# Substitutions in a nanobody designed against a TipAS antibiotic-recognition domain

The starting design is a 119-residue nanobody (VHH) set against a largely helical surface of a TipAS antibiotic-recognition domain-containing protein from the Terrabacteria group. All structures and binding outcomes described here are computed predictions, not measurements.

Target sequence: MAAEMNGIYRELAAIRHTDPRAQGAQTAIRKWFDFLNLHFGNYTPEAFKGLGQMYIEDSRFTKNIDQFGEGLATFMAAAMAEFANQTEE

Starting design: QVKLQESGGGLVQPGESLTLSCAVSVRLDDLGVVGWYRQAPGKQREMVASIFVNGRTTYLDSVKGRFTVSRDNTKNTVKLQMNSLKPEDTAIYYCNALDPYSPNMRSYWGQGTQVTVSS

Numbering is sequential along each chain, not by an antibody scheme. The binder's framework covers the target's Phe40 to Thr44 stretch, with CDR3 helping to surround Phe40. CDR2 lies along target Glu46 to Glu57, while CDR1 and CDR3 meet at target Arg60.

Each mutant is built on and compared with the template, the best design so far. Residues belong to the binder unless assigned to the target.

## Thr58 to Asn, Asp99 to Glu

This pair amounts to a downgrade in predicted binding. In CDR2, Thr58 rests against target Glu46 and Ala47, whereas the more polar Asn only grazes target Gly50. In CDR3, Glu99 loses the aspartate's faint contact with target Phe61. Asp61 also approaches target Glu46, a possible source of repulsion.

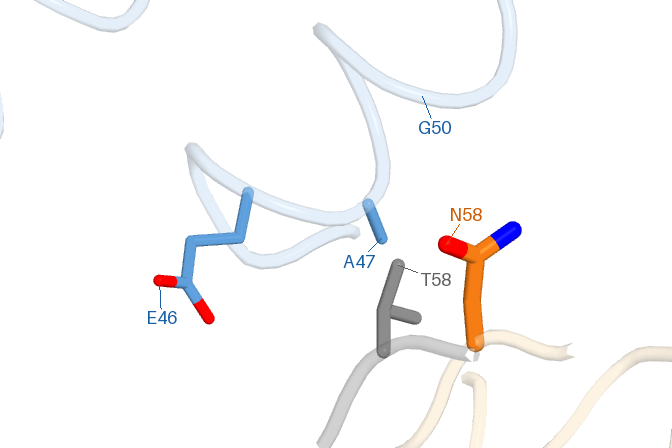
Thr58 to Asn, with the old side chain gray, the new one orange, and target Glu46, Ala47 and Gly50 blue. In every panel, a dashed line is a polar contact in that particular model; a bond that most other predictions lack is treated as absent in the text.

## Thr58 to Met, Tyr59 to Arg, Asn96 to Trp

This mutant is predicted to bind far more loosely than the template. It has no reliable pose, so its contacts are unknown. Asn96 adjoins target Phe40, where tryptophan may be too bulky, but the CDR2 substitutions could equally be responsible.

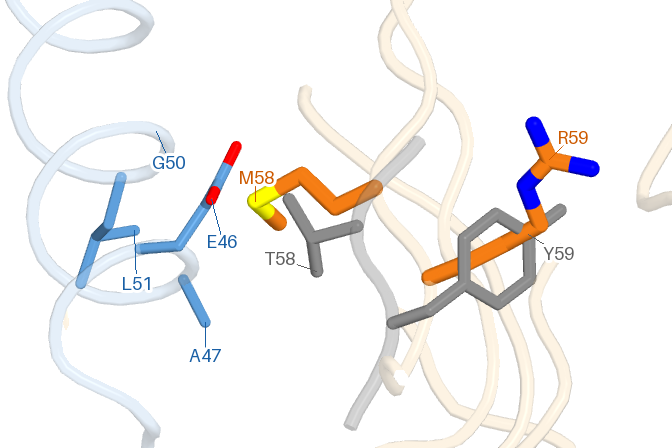
Thr58 to Met and Tyr59 to Arg, with target Glu46, Ala47, Gly50 and Leu51.

## Asp29 to Ser, Phe52 to Leu

These substitutions seem to hurt modelled binding severely. Ser29 preserves a CDR1 backbone hydrogen bond to target Arg60. Phe52 spans target Gly50, Leu51 and Met54, of which leucine retains only Met54. Framework contacts with target Tyr43 and Thr44 also disappear, suggesting a wider disturbance.

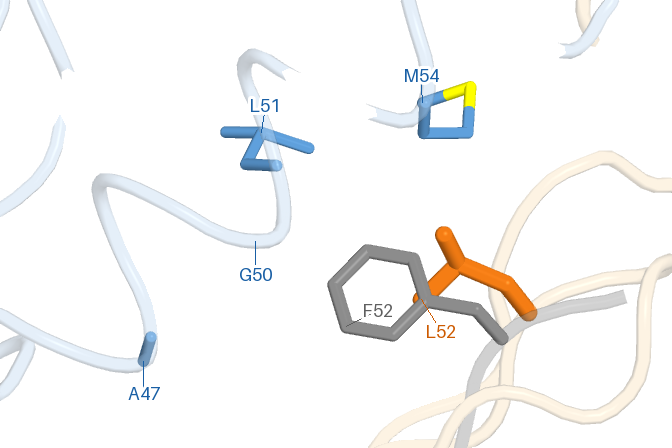
Phe52 to Leu, with target Ala47, Gly50, Leu51 and Met54.

## Phe52 to Leu, Thr58 to Tyr, Pro100 to Thr

It would seem that this combination leaves predicted affinity much lower. Leu52 again reaches only target Met54, and Thr100 keeps target Phe61 but releases Arg60. Tyr58 extends to target Gly50 and Asp30 gains a salt bridge to target Arg60, apparently without compensating.

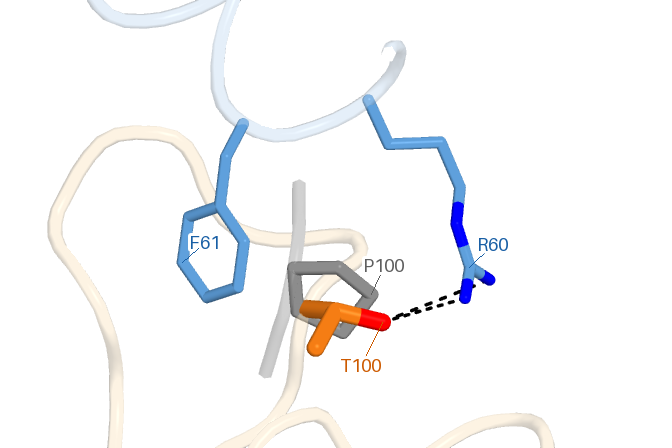
Pro100 to Thr, with target Arg60 and Phe61.

## Leu31 to Glu, Thr57 to Leu, Pro103 to Gln

These substitutions represent a step down in computed binding. Positions 31 and 57 remain marginal to the interface. Pro103 lies against target Asn64, whereas the flexible glutamine finds no stable partner, which may contribute.

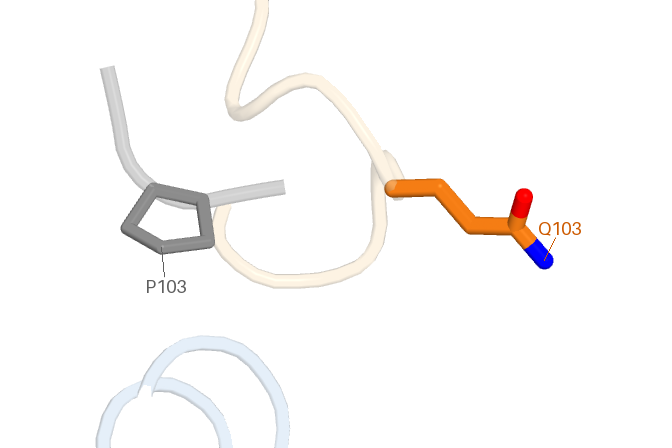
Pro103 to Gln, with the old binder laid onto the new pose and no target residue close enough to draw.

## Leu31 to Lys, Arg56 to Thr, Leu98 to Pro

Much looser binding is expected for this mutant, which cannot be placed with confidence. Threonine cannot reproduce the salt bridge from Arg56 to target Glu57. Proline may also distort CDR3 where Leu98 meets target Phe40.

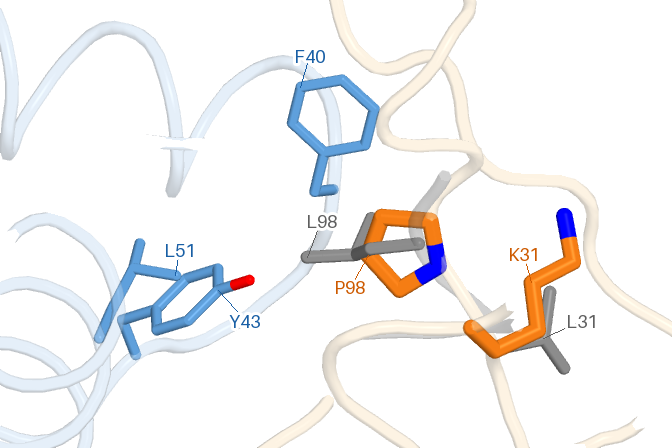
Leu98 to Pro and Leu31 to Lys, with target Phe40, Tyr43 and Leu51.

## Pro100 to Met, Pro103 to Trp

Replacing both prolines appears to hurt predicted binding. Met100 keeps target Phe61 and gains a backbone hydrogen bond to target Asn64, but leaves target Arg60. Trp103 shifts to target Asn6. Tyr37 and Arg45 lose contacts with target Phe40, so a less constrained CDR3 may unsettle the framework's fit.

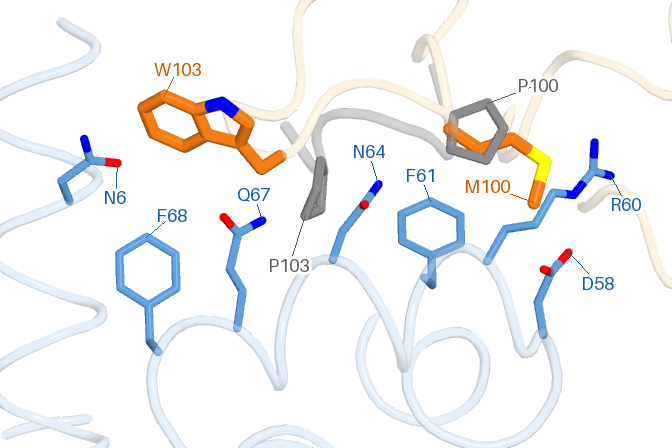
Pro100 to Met and Pro103 to Trp, with target residues including Asn6, Arg60, Phe61 and Asn64.

## Ser102 to Thr, Ser107 to Ala

This CDR3 pair leaves predicted affinity higher, and the mutant becomes the template. Position 102 still only brushes target Asn64. Ala107 stays against target Phe40, whose nonpolar ring may favor a methyl group over a hydroxyl. Arg56 also gains packing and a hydrogen bond at the backbone of target Gly50. Neither substitution can be credited separately.

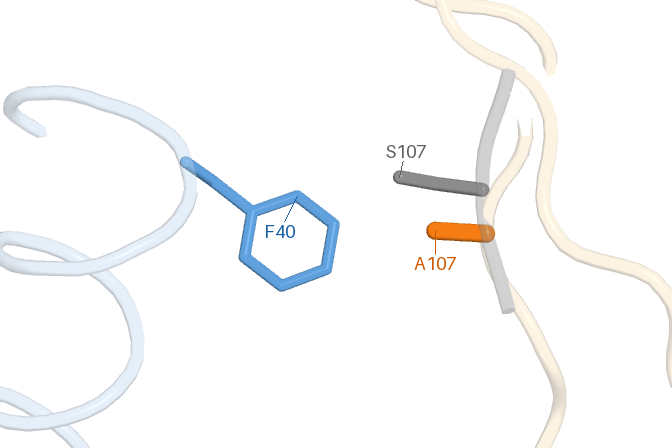
Ser107 to Ala, with target Phe40.

## Gly32 to Asn, Val33 to Met, Asn104 to Leu

This set is a major downgrade in modelled binding, and no dependable pose emerges. In the template, Gly32 and Val33 lie by target Met54, while Asn104 contacts target Met5. Enlarging adjacent CDR1 residues may crowd the interface.

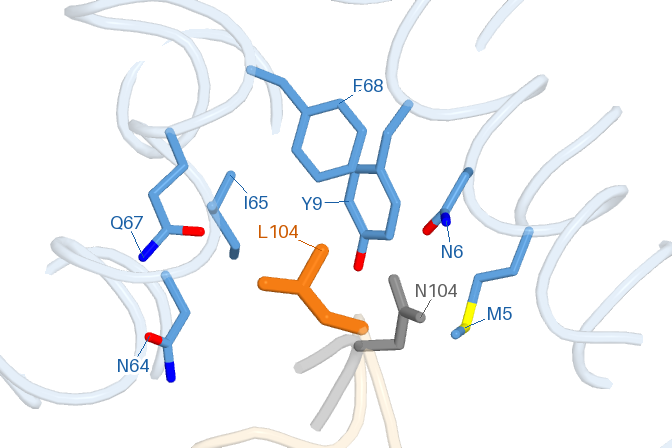
Asn104 to Leu, with target residues including Met5, Asn6, Tyr9 and Phe68.

## Arg56 to Lys, Asn104 to Ile

The prediction here is for far looser binding than the template's. Lysine keeps the charge but loses the salt bridge to target Glu57 and the hydrogen bond to target Gly50. Arginine's broader guanidinium group may be needed to span them. Ile104 simultaneously trades target Met5 for Ala2, so the cause is not isolated.

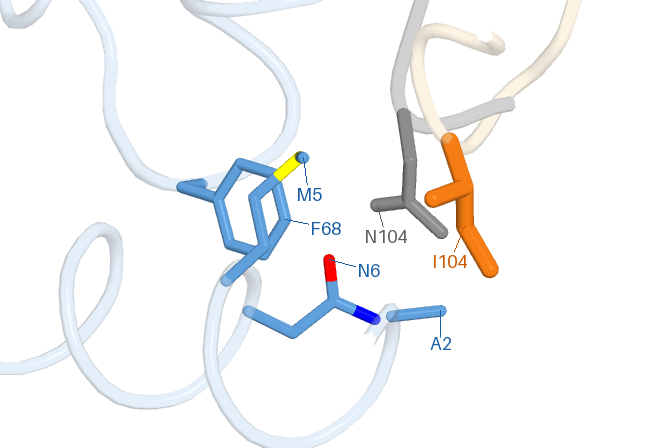
Asn104 to Ile, with target Ala2, Met5, Asn6 and Phe68.

## Gly32 to Thr, Phe52 to Leu

This pair seems to damage computed binding badly, leaving the pose uncertain. Gly32 skims target Met54, Asp58, Arg60 and Phe61, where a branched side chain may not fit. Leu52, shared with earlier poor mutants, may also contribute.

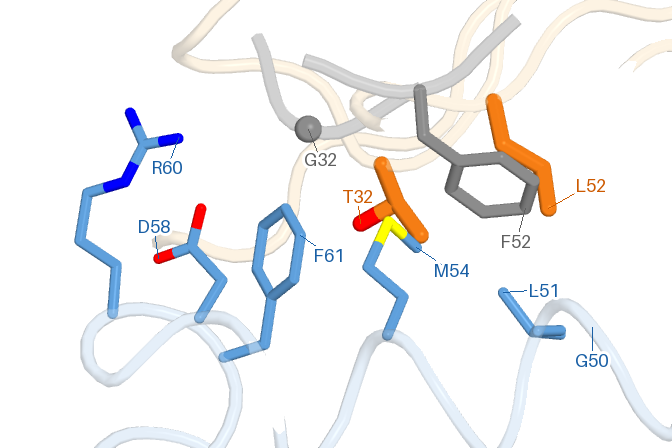
Phe52 to Leu and Gly32 to Thr, with target Gly50, Leu51, Met54, Asp58, Arg60 and Phe61.

## Pro103 to Ile

It would seem that this substitution lowers predicted affinity. Proline only skirts target Asn64, whereas isoleucine reaches target Gln67 and Phe68. However, Arg56 releases target Gly50 and Leu98 releases target Phe61, losses that may outweigh the new hydrophobic contact.

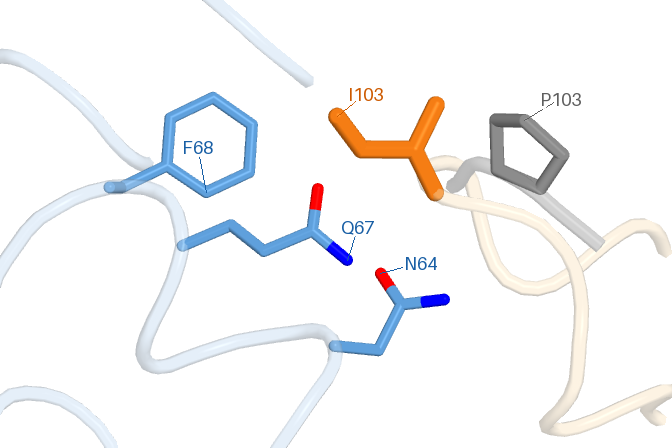
Pro103 to Ile, with target Asn64, Gln67 and Phe68.

## Phe52 to Gly

This substitution is an upgrade in predicted binding and is carried forward. The ring's packing against target Gly50, Leu51 and Met54 is largely lost, as is Arg56's hold on Gly50. In exchange, Val33 reaches target Phe61, Tyr37 meets target Tyr43, and the Leu31 backbone hydrogen-bonds to target Arg60. Removing the side chain may let the surfaces settle together in a way that neither phenylalanine nor leucine allows.

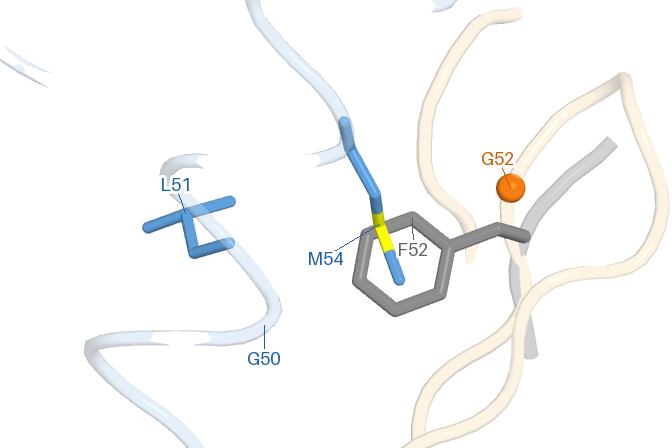
Phe52 to Gly, with target Gly50, Leu51 and Met54.

## Pro100 to Asp, Tyr101 to Glu, Met105 to Trp

This mutant is expected to bind more loosely than the template. Both acids keep their predecessors' packing against target Arg60 and add salt bridges to it, while Trp105 exchanges target Asn64 for Tyr9. Yet Asp100 sits near the like-charged target Asp58, and Leu31 loses its backbone hydrogen bond, which may offset those gains.

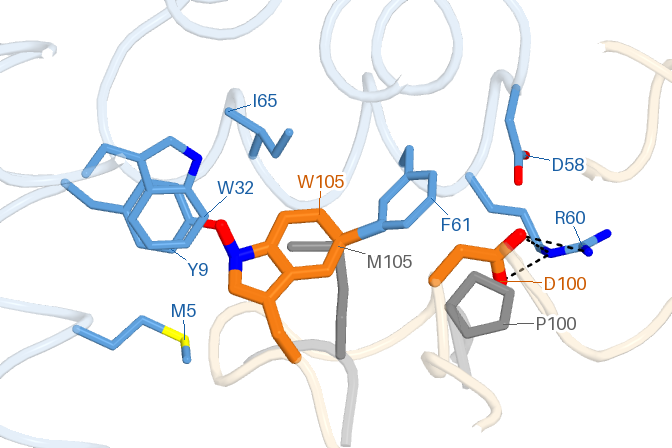
Met105 to Trp and Pro100 to Asp, with target residues including Tyr9, Asp58, Arg60 and Phe61.

## Asp29 to Ser, Ile51 to Val, Pro103 to Ile

Together these substitutions seem to help modelled binding, and all enter the template. Ser29 keeps the backbone hydrogen bond to target Arg60, and position 51 remains peripheral to target Met54. Ile103 engages target Gln67 and Phe68, where proline has no lasting contact. Because Ile103 alone is unfavorable in an earlier template, its effect may depend on Gly52 or on its companion substitutions.

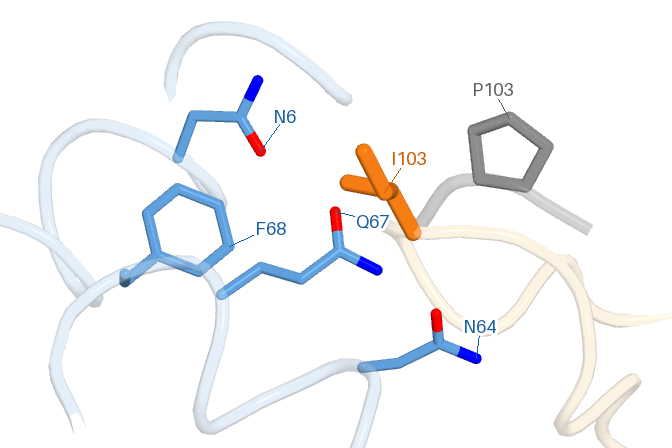
Pro103 to Ile, with target Asn6, Asn64, Gln67 and Phe68.

## Val53 to Pro, Pro100 to Ile

This pair appears to leave computed affinity far lower. Pro53 retains the valine's contact with target Asp58, but Ile100 loses target Arg60. Leu31 also releases that arginine, and Leu98 leaves target Phe61. The compact proline at position 100 may help organize this region.

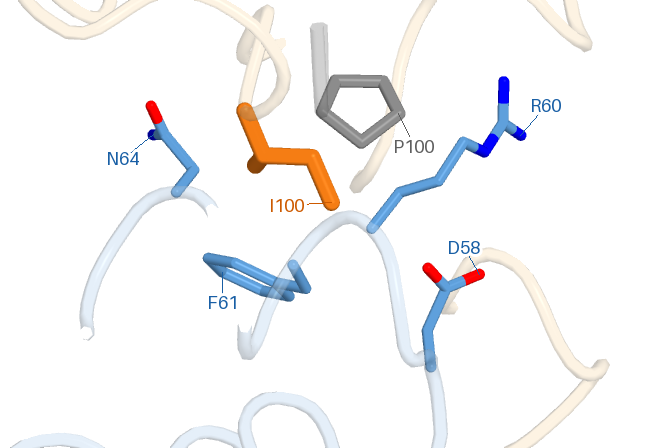
Pro100 to Ile, with target Asp58, Arg60, Phe61 and Asn64.

## Gly52 to Asp

This substitution is a large downgrade in predicted binding. Aspartate presses against target Met54, which glycine scarcely contacts, and brings negative charge close to target Glu57. Val53 and Arg56 lose packing nearby, consistent with both crowding and repulsion.

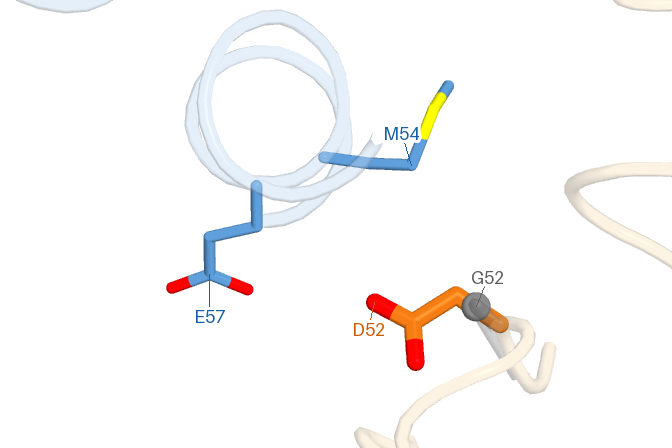
Gly52 to Asp, with target Met54 and Glu57.

## The final design and the target's preferences

The best design carries Asp29 to Ser, Ile51 to Val, Phe52 to Gly, Ser102 to Thr, Pro103 to Ile and Ser107 to Ala. It is predicted to bind far better than the starting design, with a confidently modelled interface.

Final design: QVKLQESGGGLVQPGESLTLSCAVSVRLSDLGVVGWYRQAPGKQREMVASVGVNGRTTYLDSVKGRFTVSRDNTKNTVKLQMNSLKPEDTAIYYCNALDPYTINMRAYWGQGTQVTVSS

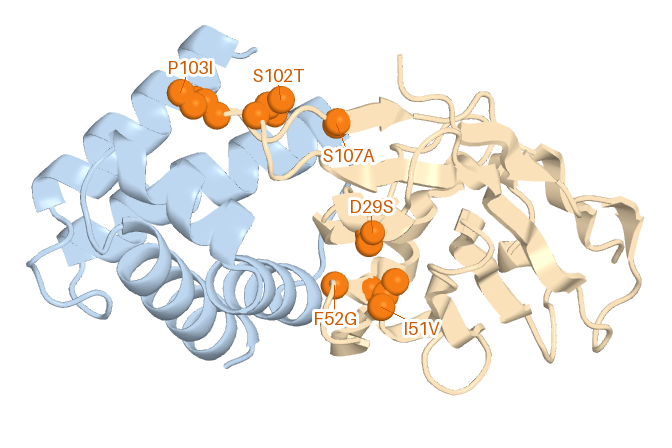
The final complex, with the target pale blue, the binder pale orange, and side chains that differ from the start as orange spheres.

The predictions favor a largely nonpolar surround for target Phe40, supplied by Tyr37, Leu98, Ala107 and Trp109, alongside backbone hydrogen bonds from Arg45 and Met47 to target Asn42. Target Phe61 is similarly enclosed by Val33, Leu98, Pro100 and Met105. Polar anchoring comes from Arg56 at target Glu57, and from Tyr101 and the CDR1 backbone at target Arg60.

The clearest preference is for glycine at position 52, over phenylalanine and especially aspartate. Hydrophobic Ile103 suits target Phe68 only in some backgrounds. On the less direct evidence of combined substitutions, the predictions favor keeping Gly32, Arg56 and Pro100, and avoiding bulk at position 96, proline at position 98 and negative charge near target Asp58.